# Mutating a nanobody against a Nitrospiraceae cyclic nucleotide-binding domain-containing protein

Target, a cyclic nucleotide-binding domain-containing protein from Nitrospiraceae: MLTTIEKVLLLQGVDIFLEAETEHLAKVATIAQEVRFAPGTIIFREGEPSDALYVTLEGMVSLRKDELEKAIVKERETFGLWALLDESPRLVTAVAMAETRALKIEREYLYDVLSSHFDIVRGILKCLVRMIRGSLEK

Starting nanobody, numbered sequentially along the chain: EVQLQESGGGLVQAGGSLRLSCAASGSSFSRLDFGWYRQAPGKQREVVAVISPDGKAYYVDSVKGRFTISRDNAKNTVYLQMNSLKPEDTAVYYCNVWSKYGFYGREWGKGTLVTVSS

Backbone model:
């Protein structure tokens, strides 16, 4: 079991949280639940309601669209965020490819934190801008 | 826009070793994630190892301790050192690439066949 302080230290290295004040990450750590997935576990399927984001602590998660792998998510990377932000169904299926530990942050609690802490929102926006810029520069 | 070419496959006896190479052409090699994948007859293509731009490596359990993924940014090349090979490692091996910041189209190589005889 990770302590709140240990969760904050792990979250500080995550790209969507790079702009966040440490005190505000403590609130995120309070709502984050440690979860484990055995290899082969389907964490969520595309088309399902999006209810949480995940921050990978250890292991690997394959993100698949129409059974085609689009990315592998690794340590200190997030998955399940984007569809959650616009309240759309899951865009991809997420499958653990190795023993995987993650922090699960449920939508309702995340939204409460975001509504109170713009520095976190700014971090998310910067990541979106980088994704758009990368698409334009391909 | 990144083109990939795998090499180094062949026939090897169980317990033996092979080193696979993946030569990449195109820009931005140092910023890309790379993965080695394999596809055995009748099975889906599956990841075996991943390496991040900073060189950190990740493995599936079936190859952990036996396979080592590495990258040489000066040569635009990713390697897979395969030791203690087993017949179940027999597959066509592929490399692939993606960007940290998106679900861009992934570049597949043409693959290299590895056959491990008992």
């Amino acid at each position: 079991m990770l302590t709140t302080i240990e969760k904050v230290l792990l979250l500080q290295g995550v790209d969507i949280f790079l702009e966040a004040e440490t005190e505000h990450l403590a609130k995120v750590a309070t709502i984050a639940q440690e979860v484990r997935f055995a290899p082969g576990t389907i964490i969520f399927r595309e088309g399902e309601p999006s209810d949480a984001l995940y921050v990978t602590l250890e292991g690997m998660v394959s993100l698949r669209k129409d059974e085609l792998e689009k990315a592998i998510v690794k340590e200190r990377e997030t998955f399940g965020l984007w569809a959650l932000l616009d309240e759309s169904p899951r865009l991809v299926t997420a499958v653990a490819m190795a023993e995987t530990r993650a922090l699960k942050i449920e939508r309702e609690y995340l939204y409460d934190v975001l509504s109170s802490h713009f520095d976190i929102v700014r971090g998310i926006l910067k990541c979106l801008v980088r994704m758009i810029r990368g698409s334009l520069e391909k | 826009e990144v083109q990939l070419q795998e090499s180094g496959g062949g026939l090897v006896q169980a317990g033996g070793s092979l080193r696979l190479s993946c030569a990449a052409s195109g820009s931005s090699f140092s910023r890309l994630d790379f993965g080695w994948y394999r596809q055995a007859p009748g099975k889906q293509r599956e990841v075996v190892a991943v390496i991040s731009p900073d060189g950190k490596a990740y493995y599936v359990d079936s190859v952990k301790g036996r396979f080592t993924i590495s990258r040489d940014n000066a040569k635009n090349t990713v390697y897979l050192q395969m030791n203690s090979l087993k017949p179940e490692d027999t597959a066509v091996y592929y490399c692939n690439v993606w960007s940290k910041y998106g679900f861009y189209g992934r570049e597949w190589g043409k693959g290299t066949l590895v056959t491990v005889s008992s």

All structures and binding outcomes here are computed, and none are measured.

## Round 1: K56->R, W98->L, K100->E

Binder K56 forms a salt bridge with target E75, W98 rests on target I72, and K100 grazes target D15 and E77. These mutations are predicted to loosen the binder's grip greatly. No reliable complex emerges. A glutamate near two target acids may be repelled, but the three effects cannot be separated.

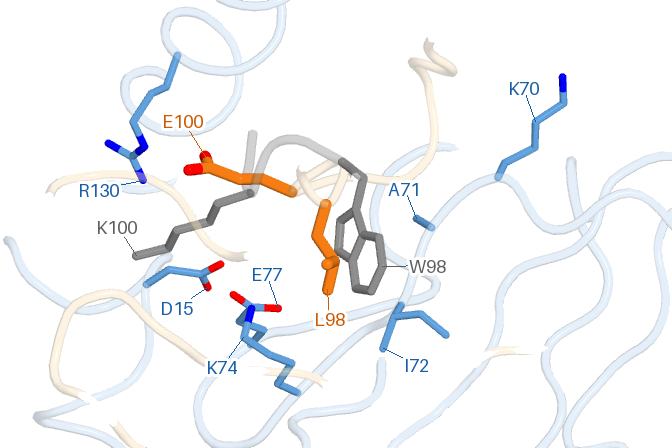
K100->E and W98->L near target D15, I72 and E77, with old side chains gray, new ones orange and target residues blue. Each close-up shows one of several predicted models, with close polar atoms joined by dashes; a bond that most other predictions lack is treated as absent in the text.

## Round 2: D33->N

Binder D33, in CDR1, pairs with target K74 but also lies near the like-charged target E77. With asparagine in place, the binder is predicted to fall far below the parent, still the starting design. Its placement becomes uncertain, suggesting that the salt bridge outweighs any repulsion.

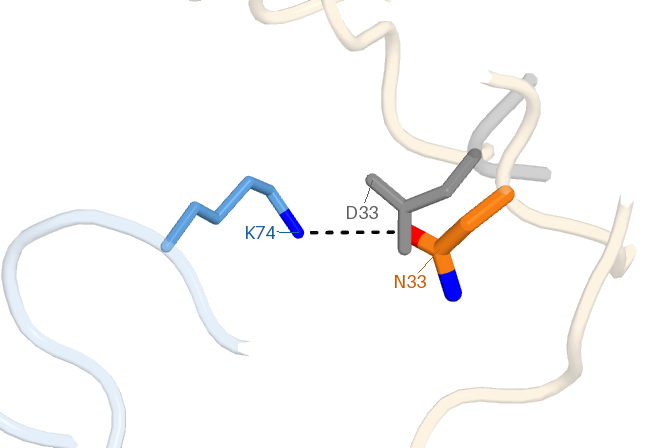
D33->N beside target K74.

## Round 3: G105->D

Binder G105, in CDR3, has no lasting contact with the target. The mutant is expected to bind about as avidly as the parent, which is retained. The aspartate bridges to target K70, perhaps gaining little because exposed charges are already well solvated.

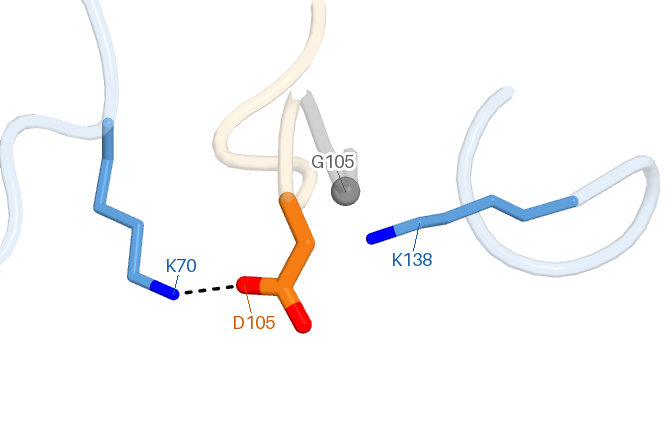
G105->D with target K70 and K138.

## Round 4: S99->A, G102->A, G105->D

None of these CDR3 residues consistently touches the target. With all three mutations installed, the nanobody is predicted to be a superior binder and becomes the parent. D105 again pairs with target K70, while binder W98 gains contact with target A71 and a hydrogen bond to the I72 backbone. The alanines make no lasting contacts. Since G105->D alone is neutral, one or both may help by shaping the loop.

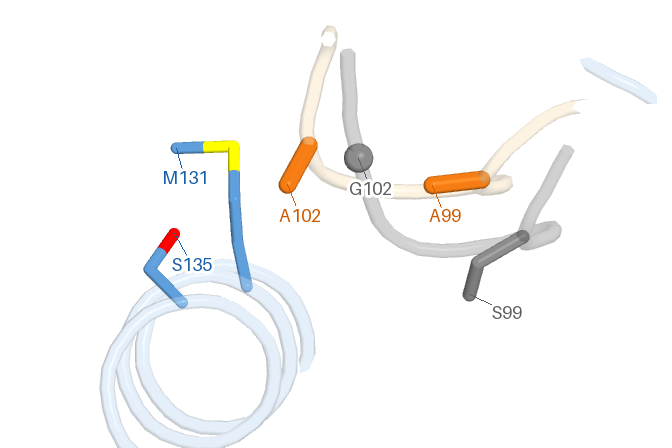
G102->A and S99->A with target M131 and S135.

## Round 5: Y59->S

Binder Y59, in CDR2, only brushes target M60 and A98. Serine weakens the predicted grip sharply. It still brushes M60, and the binder's F103 backbone gains a hydrogen bond to target K138. These contacts do not explain the loss.

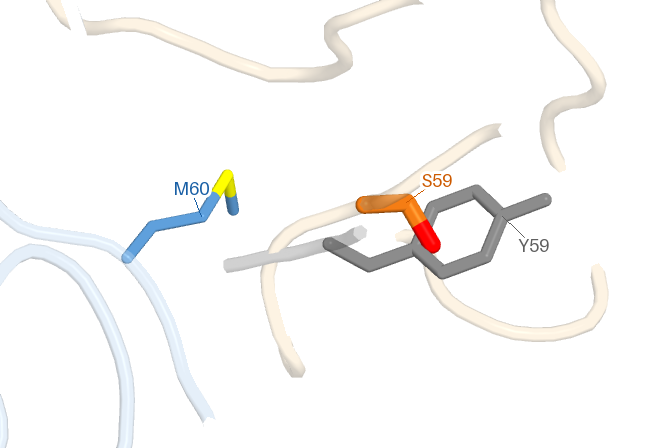
Y59->S near target M60.

## Round 6: Y58->I, Y101->W, F103->L

Binder Y58 lies against target M60, K74 and E75. Y101 hydrogen-bonds to target D15 and touches M131, and F103 covers target K70 and A71. In the prediction, the mutant badly underperforms the parent. I58 loses E75, and L103 moves to M131. W101 touches target D15, W82, C127 and M131 but lacks the hydrogen bond, so its wider contact may not repay what is lost.

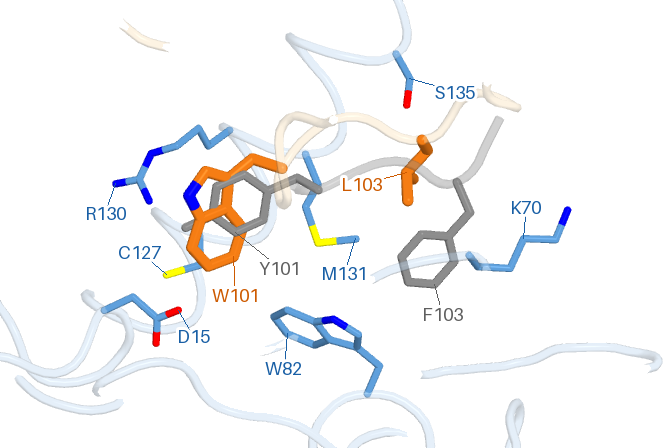
Y101->W and F103->L among target D15, K70, W82, C127 and M131.

## Round 7: V50->S, Y101->M, Y104->W

Binder V50 sits against target M60, I72 and K74, Y101 engages target D15 and M131, and Y104 leans on target K138. The mutant is expected to bind far less avidly than the parent. It has no dependable pose. Serine's polarity in a largely nonpolar patch and the missing Y101 hydroxyl are both plausible causes.

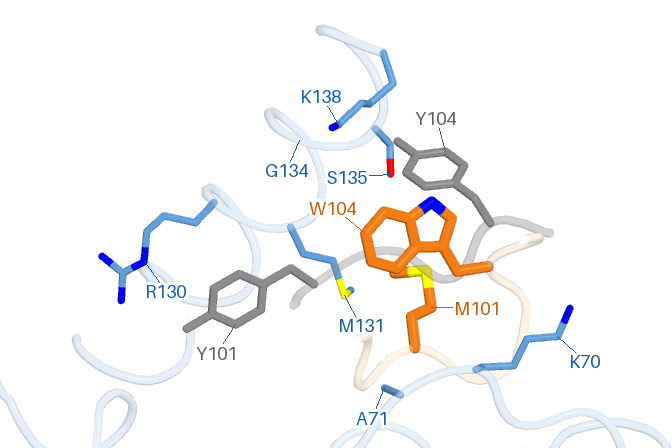
Y101->M and Y104->W, laid onto the earlier design's pose, near target R130, M131 and K138.

## Round 8: Y58->R, Y101->M, Y104->W

The same two CDR3 mutations now accompany replacement of binder Y58, which spans target M60, K74 and E75. The result is predicted to be a much inferior binder. Again the complex is poorly defined, casting suspicion on the shared pair without isolating it.

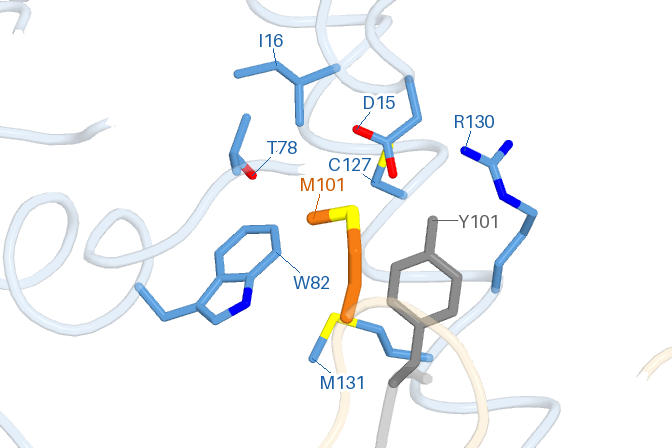
Y101->M with target D15, W82, C127 and M131.

## Round 9: Y58->F

This mutation removes only the hydroxyl from the binder ring touching target M60, K74 and E75. The modelled grip loosens. Phenylalanine keeps those neighbours, but binder R106 loses its salt bridge to target E69. The hydroxyl may suit the charged surroundings, though its link to that distant loss is unclear.

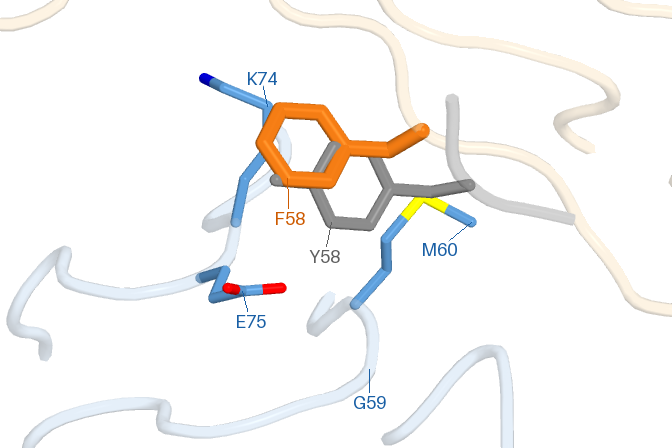
Y58->F against target M60, K74 and E75.

## Round 10: Y58->R

Arginine alone now replaces the binder tyrosine lying across target M60, K74 and E75. The mutant is predicted to trail the parent by a wide margin. R58 forms a salt bridge with E75 but leaves M60 and K74, so an ion pair seems a poor substitute for the ring's broad contact.

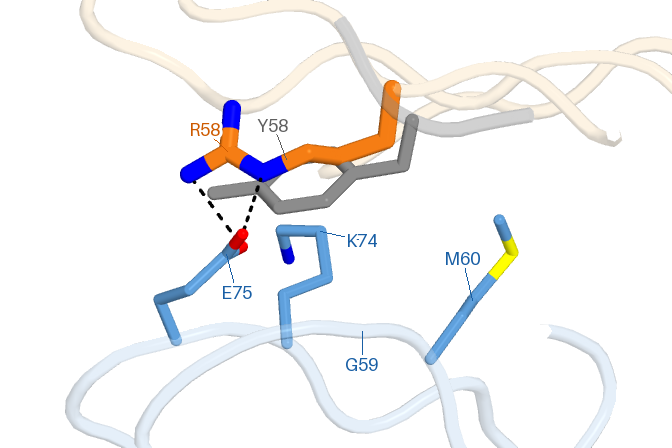
Y58->R with target M60, K74 and E75.

## Round 11: Y58->F, F103->L, D105->M

Binder Y58 contacts target M60, K74 and E75, F103 contacts target K70 and A71, and D105 pairs with K70. The mutant is expected to bind much less avidly than the parent. F58 loses M60, L103 shifts to target M131, and M105 finds no partner. Binder W98 also loses target A71 and its hydrogen bond to I72. A weaker hold on this target strand probably adds to the cost of Y58->F.

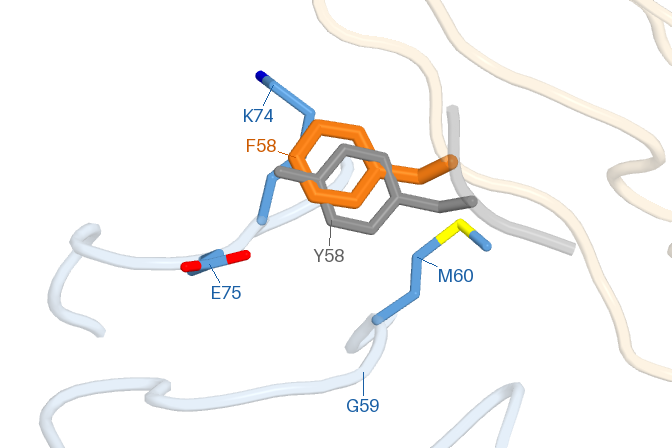
Y58->F near target G59, M60, K74 and E75.

## Round 12: K56->L, Y59->F, F103->Y

Binder K56 pairs with target E75, Y59 skims target M60 and A98, and F103 lies on target K70 and A71. Together the mutations give a far inferior predicted binder. Y103 adds target L63 and V92, and binder Y101 gains a hydrogen bond to target T78. F59 still skims M60, but L56 loses touch with the target, which may contribute to the decline.

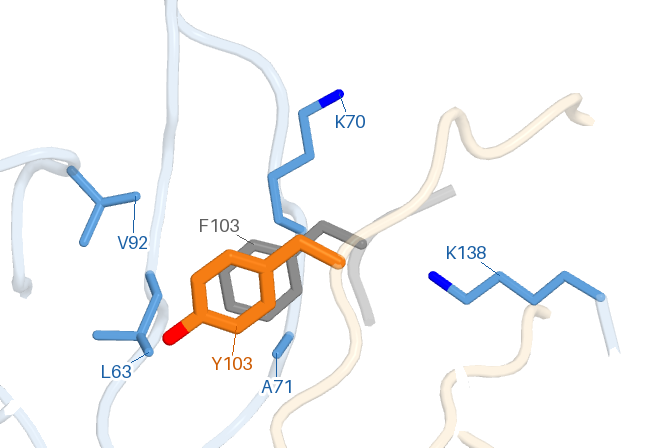
F103->Y among target L63, K70, A71 and V92.

## Round 13: K56->N

Here the binder's CDR2 lysine, partner of target E75, is changed alone. The predicted grip slackens. The shorter, neutral asparagine makes no lasting contact, and binder R106 loses its salt bridge and backbone hydrogen bond to target E69. As with leucine, the missing charge pair is a likely cost.

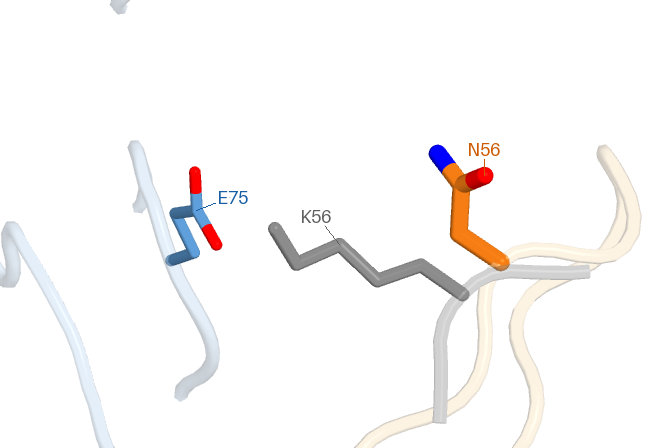
K56->N near target E75.

## Round 14: Y58->M, Y101->D, Y104->D

These binder tyrosines contact target M60, K74 and E75 (Y58), D15 and M131 (Y101), and K138 (Y104). The mutant is predicted to fall well short of the parent. M58 touches only target G59, and D101 keeps M131 but loses D15, a fellow acid. D104 bridges to K138, apparently too little to offset the missing rings.

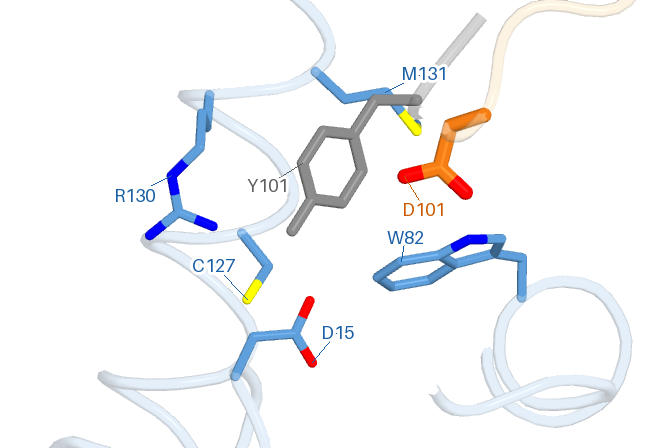
Y101->D with target D15, R130 and M131.

## Round 15: Y58->N, W98->I, Y101->V

Binder Y58 covers target M60, K74 and E75, W98 holds target A71 and I72, and Y101 meets target D15 and M131. The mutant is expected to bind less avidly than the parent. N58 keeps M60 and hydrogen-bonds to E75, I98 keeps only its side-chain contact with I72, and V101 keeps only M131. Binder A99 gains a backbone-to-backbone hydrogen bond with I72, which may cushion these losses.

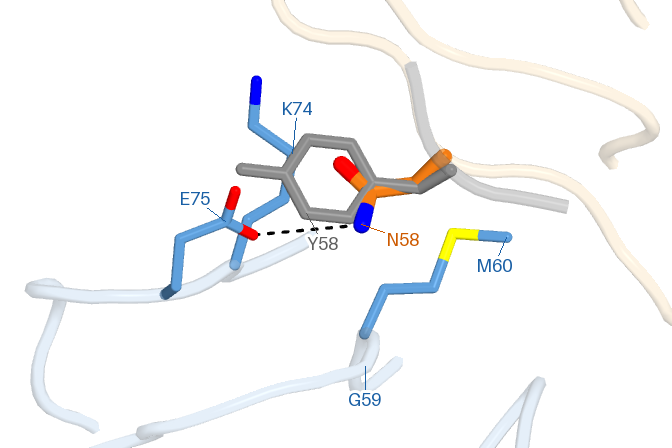
Y58->N with target M60, K74 and E75.

## Round 16: Y59->A, K100->Y, F103->W

Binder Y59 lightly touches target M60 and A98, K100 grazes target D15 and E77, and F103 rests on target K70 and A71. The prediction is an inferior binder. A59 still brushes M60, Y100 contacts target E77 and hydrogen-bonds to T78, and W103 adds target V92 and K138. However, binder W98 loses its hydrogen bond to target I72, and R106 releases target E69. The larger rings may unsettle CDR3, although Y59->A could also be responsible.

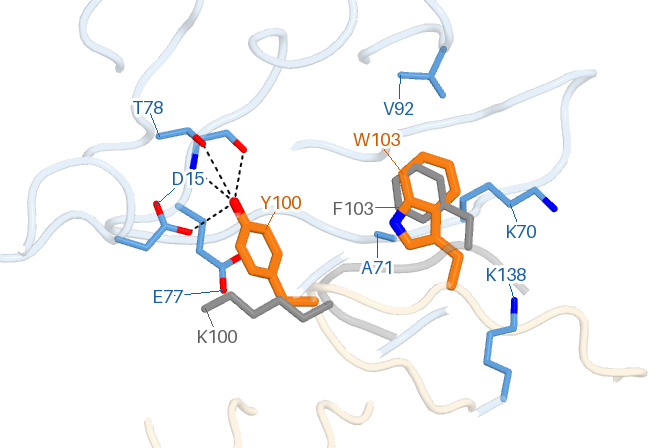
F103->W and K100->Y with target K70, A71, E77, T78 and V92.

## Round 17: W98->Y

Binder W98 lies on target A71 and I72 and hydrogen-bonds to the I72 backbone. Tyrosine greatly loosens the predicted grip. No trustworthy pose remains, suggesting that a different aromatic ring cannot reproduce the indole's fit against this strand.

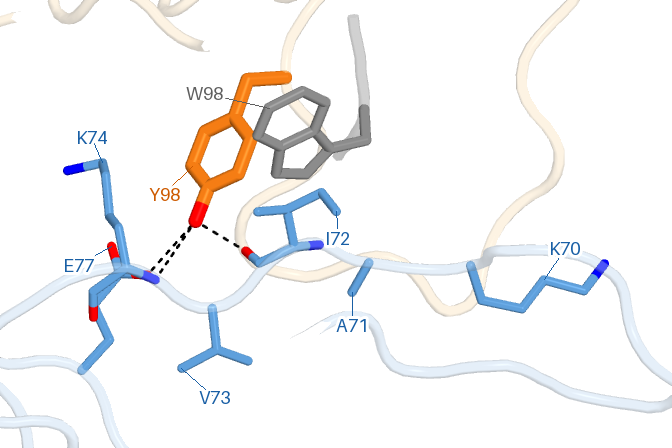
W98->Y beside target A71, I72 and K74.

## Round 18: F103->P

Binder F103 rests against target K70 and A71. With proline in place, the binder is predicted to outbind the parent by a large margin, and the mutation is kept. P103 touches target M131, while binder Y104 takes over K70 and A71. Binder V47 gains target M60, although V50 loses M60 and I72, and W98 loses A71. Leucine also reaches M131 in poorly faring combinations, so proline's restraint of the backbone may matter more than that contact.

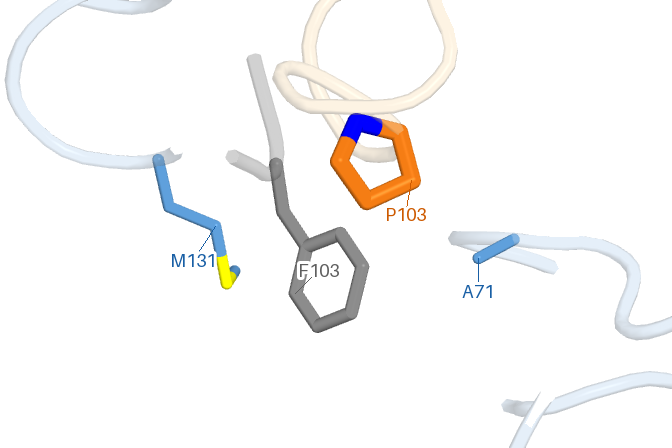
F103->P near target A71 and M131, with the old binder laid onto the new pose.

## What the predictions favor

The best design carries S99->A, G102->A, F103->P and G105->D. It has a confidently modelled interface and is predicted to bind far better than the start.

Final sequence: EVQLQESGGGLVQAGGSLRLSCAASGSSFSRLDFGWYRQAPGKQREVVAVISPDGKAYYVDSVKGRFTISRDNAKNTVYLQMNSLKPEDTAVYYCNVWAKYAPYDREWGKGTLVTVSS

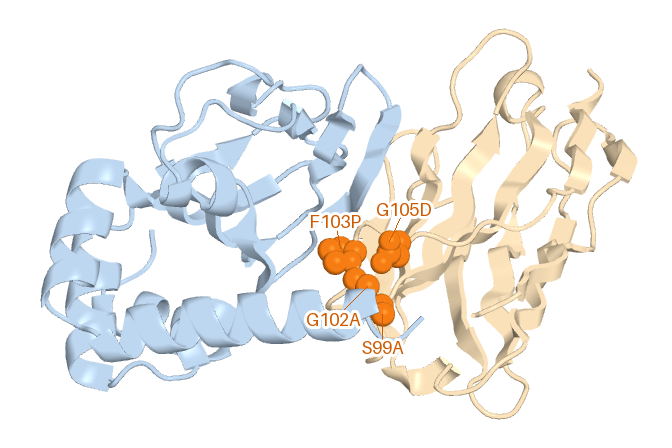
The final complex, with the target pale blue, the binder pale orange and side chains that differ from the start as orange spheres.

The predictions favor complementary charges at the target's K74 and E75 loop, supplied by binder D33 and K56, with tyrosine at binder position 58 spanning that loop and target M60. Along the target's E69 to I72 strand, they favor tryptophan at binder position 98, supported by Y37, Y104 and R106. Binder V47 covers the nonpolar target residues M60, I72 and M97.

At the target's helices, binder Y101 contacts R130 and M131 and hydrogen-bonds to D15, which also pairs with binder K100. Y101 is only ever replaced alongside other residues, so its importance is less certain. Proline at binder position 103 is clearly favored, and the alanines at 99 and 102 are favored as part of a combination. The D105 salt bridge is not among the final contacts.

The predictions argue against neutralizing binder D33 or K56, replacing Y58 or W98, or shrinking Y59 to serine. Added salt bridges and larger rings do not reliably help, and both predicted gains come from mutations that appear to reshape CDR3.